# A helical minibinder against a DUF4412 protein

The starting design is a 94-residue minibinder that lays its third and fourth helices across a largely loop-built surface of the target, a DUF4412 domain-containing protein from Bacteroidales.

Starting design: SAVALVRKLQAITAANVGTKTVSEIIDLNLAELERAYAEGGDPDFIEALAKVLRRLKRMFQGAAEGAKPEVDAHLKKLVRKSLDWNLRTAKRAQ

Target: MKTRYLITLLLLLAMGTGAAAQNAVPDTLLFVFKLHGQTRKYQMCFTQRNDSVVLDWRILRNLRWQKGTYTMTPASLAGGNVLSSLMPEDGRRVVLPGNETAYLISDKAYRELKETRRLAYNCTEYELLDADEQACGYALLHVRDQKEGAEVWILDNPDWPLVWRMRNNPLEINWEVQLLK

The predicted pose of the binder on its target:
Amino acid sequence: MKTRYLITLLLLLAMGTGAAAQNAVPDTLLFVFKLHGQTRKYQMCFTQRNDSVVLDWRILRNLRWQKGTYTMTPASLAGGNVLSSLMPEDGRRVVLPGNETAYLISDKAYRELKETRRLAYNCTEYELLDADEQACGYALLHVRDQKEGAEVWILDNPDWPLVWRMRNNPLEINWEVQLLK
Amino acid sequence: SAVALVRKLQAITAANVGTKTVSEIIDLNLAELERAYAEGGDPDFIEALAKVLRRLKRMFQGAAEGAKPEVDAHLKKLVRKSLDWNLRTAKRAQ
């Protein structure tokens, strides 16, 4: 009797976590940046290529598409500690250095955040706050820098720890991800 | 003009990046922003630039001694990125 209840409880817990993991993040997202009262909306498409991730970005300005790419290397995806680009630069095709990621948190940093409630990224120490928001069916991990109050929201998705929102970063470039309609 | 100001800050940064710390470069840039303010430059634009630079300087000063070369290199990249993005913003505002 008691053993059957334990098995039932474990199955319910596994079903709950499995249901949350079935919400897929679209490959193409809208990134909305604000700087000096100007708003810029970039379409960004992430493509897995072998062990690398290629980010193709574009923005429509004056009836013309501006576009570029960033490639995140396997080394940076595994153990990077710097978010390289807060807002894309026109016409650039860049393979990022092995310590730099674009909008994704490295696997090592994500695991350390989950295990220790601390994130070290961009030479900044963040503390995990209580999570009370979701995006695409995943909780948003909300971290805050204790010294300057920078804030980052990261999808609680070990396969895709995407930065969903950033406020009060050192460059004063706020952004948030939105779904394309 | 805001474009001319940002280009001057870029020139100061480029001239000193190989020989000075990021803290020293920031001080040179802040001094130039003070001159621009005194000469009637746009106070909101100048203050926004200065806020970023002061924060980057605090990050450098707060770093552990053994970590400072990595922090210095990273913050120099951030100074350059900030100036590049503000140049684009200033050009679009003209």
């Amino acid at each position: 009797m008691k053993t059957r209840y334990l098995i039932t409880l474990l199955l319910l817990l596994a079903m709950g976590t499995g249901a949350a993991a079935q919400n897929a993040v679209p490959d193409t997202l809208l990134f909305v940046f604000k700087l000096h009262g100007q708003t810029r909306k970039y379409q960004m498409c992430f493509t897995q290529r072998n062990d690398s991730v290629v980010l193709d970005w574009r923005i429509l300005r004056n009836l013309r598409w501006q576009k570029g790419t960033y490639t995140m290397t396997p080394a940076s995806l595994a153990g990077g500690n710097v978010l390289s680009s807060l807002m894309p630069e026109d016409g650039r095709r860049v393979v990022l250095p092995g310590n730099e990621t674009a909008y994704l948190i490295s696997d090592k940093a994500y695991r350390e955040l989950k295990e220790t409630r601390r994130l070290a990224y961009n030479c900044t120490e963040y503390e995990l706050l209580d999570a009370d928001e979701q995006a695409c069916g995943y909780a948003l991990l909300h971290v805050r820098d204790q010294k300057e109050g920078a804030e980052v929201w990261i999808l609680d998705n070990p396969d895709w720890p995407l930065v969903w929102r950033m406020r009060n970063n050192p460059l004063e470039i706020n952004w948030e991800v939105q779904l394309l309609k | 003009s805001a474009v001319a100001l940002v280009r001057k800050l870029q020139a100061i940064t480029a001239a000193n990046v190989g020989t000075k710390t990021v803290s020293e470069i920031i001080d040179l840039n802040l001094a130039e922003l003070e001159r621009a303010y005194a000469e009637g430059g746009d106070p909101d634009f100048i203050e926004a630039l200065a806020k970023v630079l002061r924060r980057l300087k605090r990050m450098f000063q707060g770093a552990a001694e053994g970590a400072k070369p990595e922090v210095d290199a990273h913050l120099k990249k951030l100074v350059r990125k900030s100036l590049d993005w503000n140049l684009r913003t200033a050009k679009r505002a003209q």

Helix 3 meets the target loop running from Asn168 to Ile173. Helix 4 stretches from target Cys123 past Met87 to His36, with binder Trp85 resting among hydrophobic side chains. All structures here are models, and effects on binding are computed from them rather than measured.

Each design is made from the running best, initially the starting design, and compared with it. Mutations always refer to the binder.

## The late turns of helix 4 and their neighbors

Q: What does R92D, near the end of helix 4, do?

A: Computed binding goes up sharply. Binder Arg92 sits close to two other positive side chains, target Arg40 and Arg61, whereas Asp92 forms a salt bridge with Arg40. Turning repulsion into attraction probably explains the large gain. This design becomes the running best.

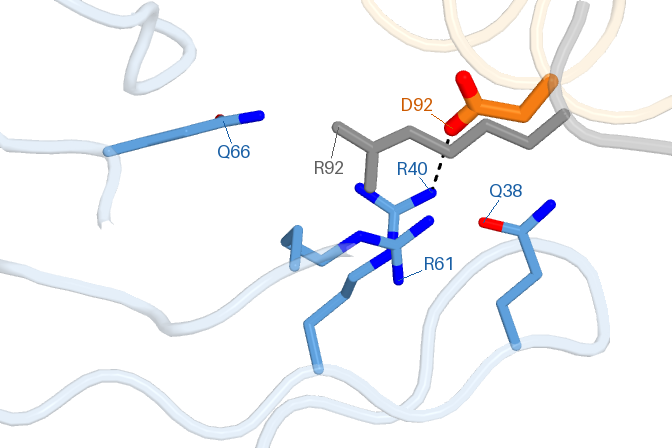
R92D is shown with the old side chain in gray, the new one in orange, and target Gln38, Arg40, Arg61 and Gln66 in blue. The close-ups each come from a single predicted structure, whose polar contacts are dashed; the text follows the consensus of the predictions, so the two can differ.

Q: How does V52I in helix 3 fare together with N86L and T89F in helix 4?

A: The design ranks lower and is set aside. Binder Ile52 touches target Leu171 and Glu172, as valine does. Binder Leu86 now rests against target His36, and Phe89 against target Leu35 and Gln38, where the old residues only graze the surface. Binder Arg88, however, loses a hydrogen bond to the backbone of target Pro88. Added hydrophobic contact does not guarantee a gain, though no single mutation can be blamed.

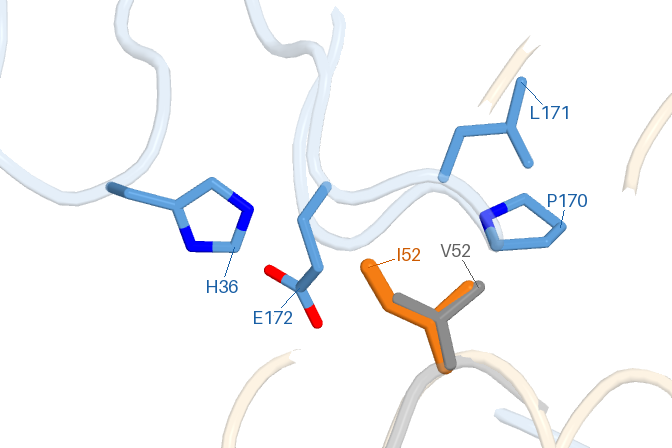
V52I appears beside target His36, Pro170, Leu171 and Glu172.

## Facing target Glu172 and Cys123

Q: What follows from K51N in helix 3 with H74K in helix 4?

A: Predicted binding is greatly reduced, so the running best stands. Beforehand, binder Lys51 forms a salt bridge with target Glu172, while His74 lies against target Val82, Asn122 and Cys123 and hydrogen-bonds to the Asn122 backbone. The variant cannot be placed reliably on the target, so its contacts are unknown. Disrupting either site could contribute.

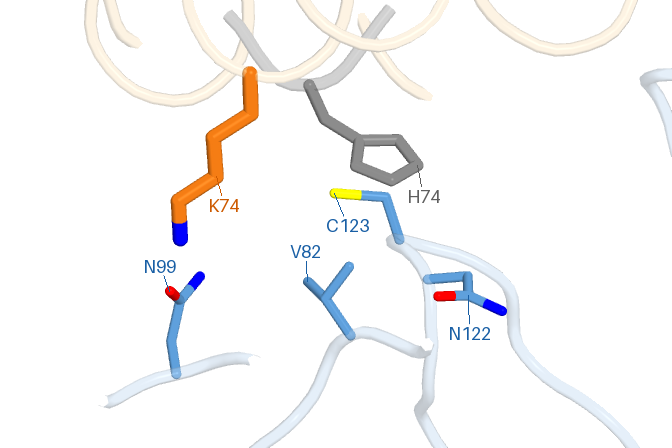
H74K, with the variant laid onto the earlier design's pose, is shown near target Val82, Asn99, Asn122 and Cys123.

Q: What is the effect of R55K in helix 3?

A: Predicted binding is essentially unchanged, and arginine stays. Binder Arg55 hydrogen-bonds to the side chain of target Asn168 and the backbones of Asn168 and Asn169. Lysine gives up the backbone bonds but keeps the other, still lies along target Glu148 and Pro170, and adds a salt bridge with Glu172. Either long, positive side chain seems to suit this acidic neighborhood.

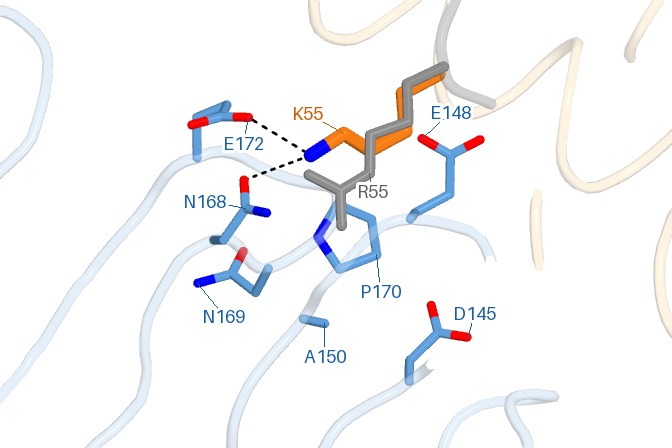
R55K is shown among target residues including Glu148, Asn168, Asn169, Pro170 and Glu172.

Q: What happens when K51N is paired with H74P?

A: The calculation strongly disfavors the pair, and neither mutation is kept. Again no dependable bound arrangement emerges. Proline cannot supply histidine's hydrogen bond to target Asn122 and may distort helix 4. Since both designs that alter binder His74 also carry K51N, they do not separate the two positions.

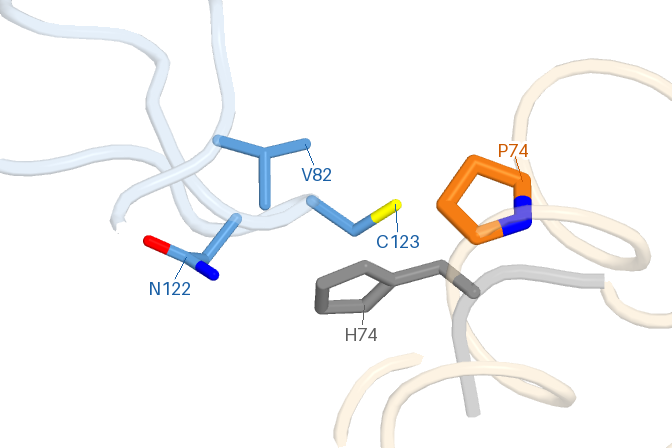
H74P appears with target Val82, Asn122 and Cys123.

## Around target Ser85 and Leu171

Q: How do L78I and K81S, in the middle of helix 4, affect the design?

A: It is more likely to bind, by the model, and both mutations join the running best. Binder Ile78 keeps leucine's contact with target Leu171. Where binder Lys81 simply leans on target Ser85 and Leu86, Ser81 hydrogen-bonds to both the side chain and backbone of Ser85. Binder Trp85 also reaches target Phe33, and Arg55 gains a salt bridge with target Glu172. A closer polar fit at position 81 is a plausible cause, but the mutations are not tested apart.

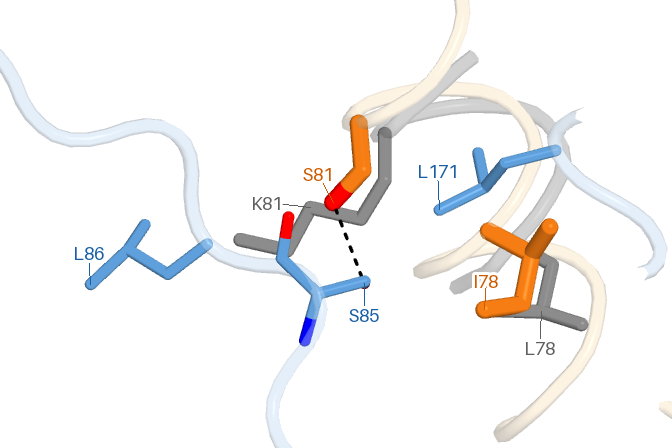
K81S and L78I are shown with target Ser85, Leu86 and Leu171.

Q: Where does a design with V52L in helix 3 and E70S and S81L in helix 4 rank?

A: It ranks lower and is dropped. Binder Leu81 touches target Ser85 and Leu86 but cannot make serine's hydrogen bonds. Binder residue 52 shifts its contact from target Glu172 to Leu171, and binder Lys51 loses its salt bridge. Position 70 has no stable contact either way. The lost polar interactions may together account for the decline.

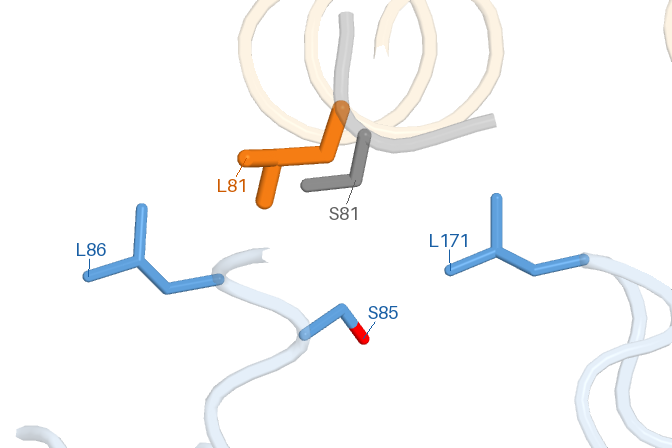
S81L appears beside target Ser85, Leu86 and Leu171.

## Along the face of helix 4

Q: What comes of combining H74Y, R88S and T89Y?

A: Predicted binding is improved, and all three are carried forward. Binder Tyr74 covers target Val82, Asn122 and Cys123, as histidine does. Replacing binder Arg88 removes another positive charge near target Arg40 and Arg61, and the serine hydrogen-bonds to Arg40. Binder Tyr89 lies across target Leu35, Gln38 and Arg40, where threonine meets His36 and Gln38. Charge relief would echo R92D, although the credit belongs to the set.

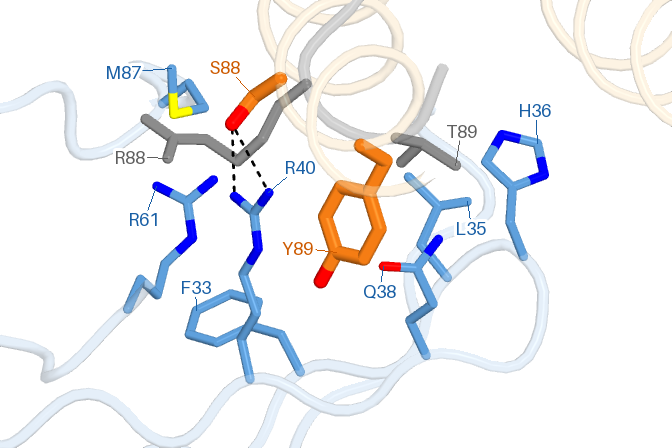
T89Y and R88S are shown with target residues including Leu35, Gln38, Arg40, Arg61 and Met87.

Q: What about S23E in helix 2, together with the reversal Y74H and with I78Q?

A: Computed binding holds about level, leaving the running best in place. Binder position 23 makes no lasting target contact, and His74 touches the same residues as tyrosine. Binder Gln78 still meets target Leu171 and adds a hydrogen bond to Ser85, while binder Ser81 loses its bond to that residue's backbone. These changes may offset each other, and either ring seems acceptable at 74.

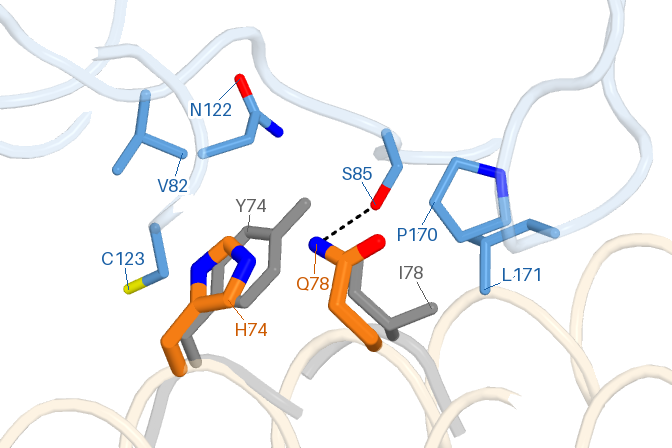
Y74H and I78Q appear with target Val82, Ser85, Asn122, Cys123, Pro170 and Leu171.

## Helix 3 and the early turns of helix 4

Q: How does the design respond to R55A with E70P?

A: Computed binding goes down, and the pair is discarded. Binder Ala55 retains only the contact with target Pro170, losing arginine's hydrogen bonds to Asn168 and Asn169 and its salt bridge with Glu172. Binder Glu70 only brushes the target, and Pro70 makes no steady contact. Losing the arginine network is the likelier cause, but proline may also disturb helix 4.

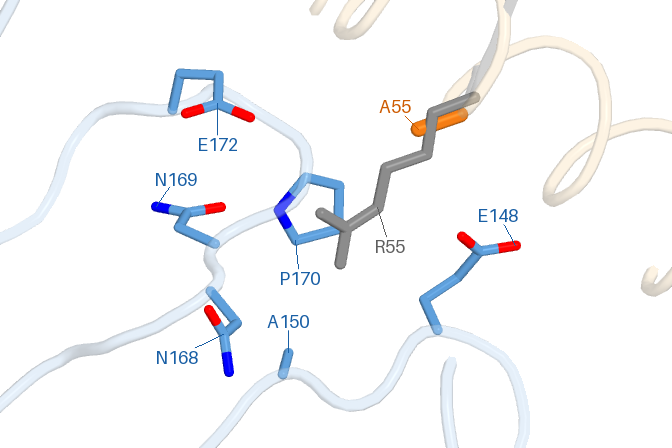
R55A is shown with target Glu148, Ala150, Asn168, Asn169, Pro170 and Glu172.

Q: What does V71R do on its own?

A: The design ranks about the same, so valine remains. Both side chains rest on target Cys123. Arginine adds a hydrogen bond to its backbone, and binder Tyr74 gains one to the backbone of target Asn122. These bring no clear benefit, perhaps because they merely replace bonds to water.

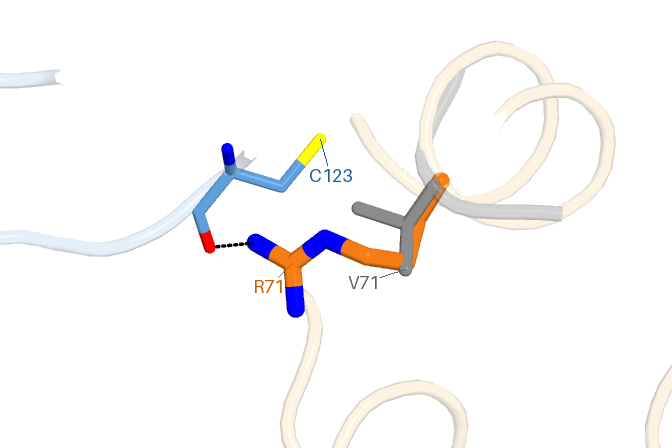
V71R appears next to target Cys123.

## Around target His36, Gln38 and Arg40

Q: How does Y89S compare with the running best?

A: Predicted binding hardly moves, and tyrosine is retained. Binder Ser89 trades the ring's packing on target Leu35, Gln38 and Arg40 for hydrogen bonds to Gln38. This single mutation suggests that a large side chain is not required here.

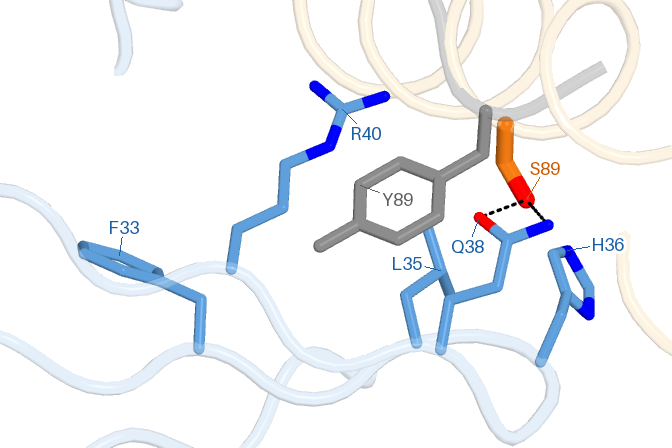
Y89S is shown with target Phe33, Leu35, His36, Gln38 and Arg40.

Q: What results from A48Y and K51N in helix 3, plus Y89I?

A: The calculation has no clear preference, and the running best stays. Binder Asn51 loses the salt bridge to target Glu172, while Tyr48 lies against target His36 and Glu172, where alanine only skims His36. Binder Ile89 keeps contact with target Leu35 and Gln38. Tolerance of K51N points toward position 74 as the source of the earlier large losses, although the background differs and Tyr48 may compensate.

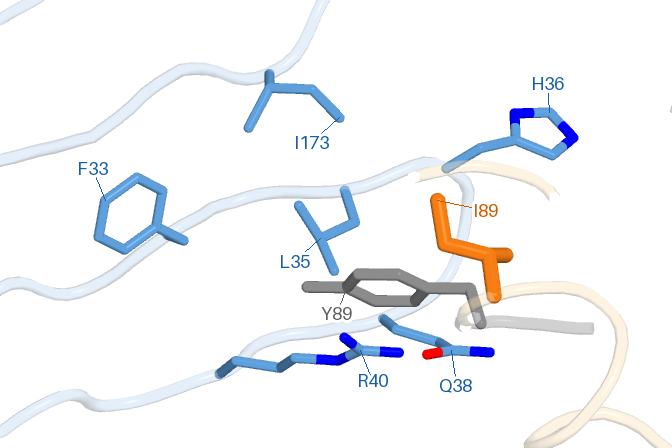
Y89I appears with target Phe33, Leu35, His36, Gln38, Arg40 and Ile173.

Q: And K51M combined with I78L and Y89R?

A: Computed binding is about the same, and none is adopted. Binder Met51 has no steady partner, Leu78 meets target Leu171 as isoleucine does, and Arg89 lies along target Leu35, His36 and Gln38. The salt bridge from binder Lys51 again looks dispensable. Arginine's acceptance at 89 suggests that any penalty for positive charge depends on exact placement.

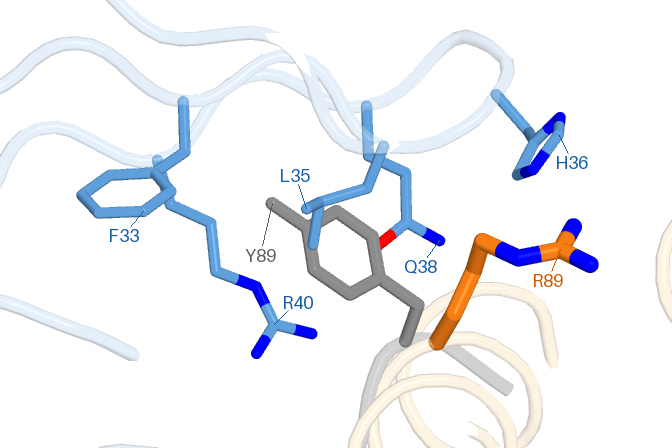
Y89R is shown beside target Phe33, Leu35, His36, Gln38 and Arg40.

Q: What is the effect of I78V with S88D?

A: The design is about as likely to bind, by the model, and does not replace the running best. Binder Val78 still reaches target Leu171. Binder Asp88 exchanges serine's hydrogen bonds to target Arg40 for salt bridges with Arg40 and Arg61. The contacts do not explain the lack of gain, though binder Asp92 already pairs with both arginines.

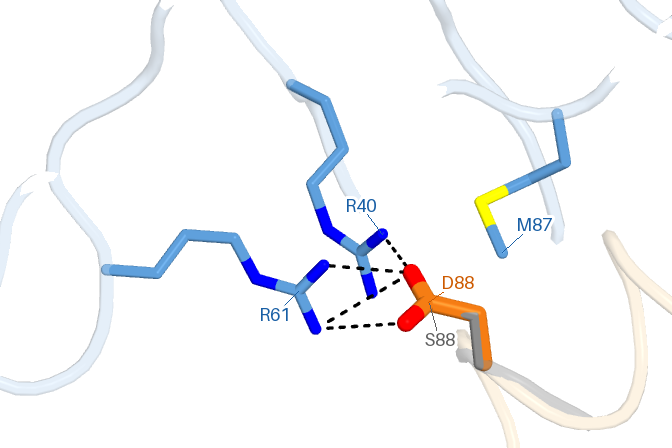
S88D appears with target Arg40, Arg61 and Met87.

## The whole interface

The best design overall carries H74Y, L78I, K81S, R88S, T89Y and R92D. Its predicted binding is far better than that of the start, and its interface is modelled with confidence.

Final design: SAVALVRKLQAITAANVGTKTVSEIIDLNLAELERAYAEGGDPDFIEALAKVLRRLKRMFQGAAEGAKPEVDAYLKKIVRSSLDWNLSYAKDAQ

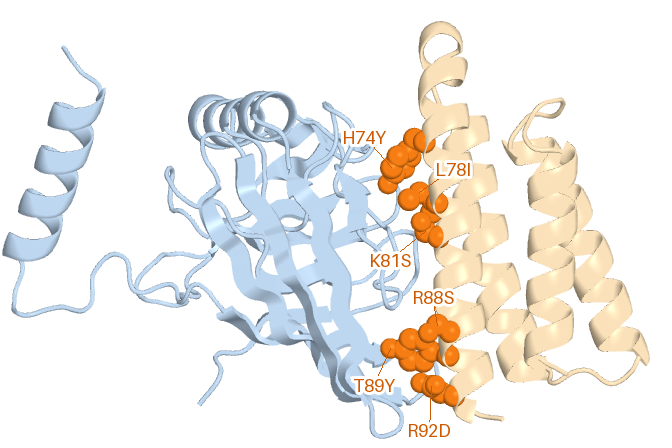
The final complex is shown with the target in pale blue, the binder in pale orange and the side chains that differ from the start as orange spheres.

The predictions most clearly favor a negative side chain at binder position 92, facing target Arg40 and Arg61. With less certainty, because these mutations come in groups, they favor serine or aspartate at 88, a small hydrogen-bonding residue at 81, and histidine or tyrosine at 74. Position 55 suits arginine or lysine, reaching the target loop around Asn168. Binder Trp85 supplies central hydrophobic packing, though it is never varied. Binder positions 51, 71, 78 and 89 appear more permissive.

The calculation argues against arginine at 92 and probably at 88. It also disfavors designs carrying lysine or proline at 74, alanine at 55 with proline at 70, or the tested combinations that put larger hydrophobic residues at 52 and leucine at 81 or 86.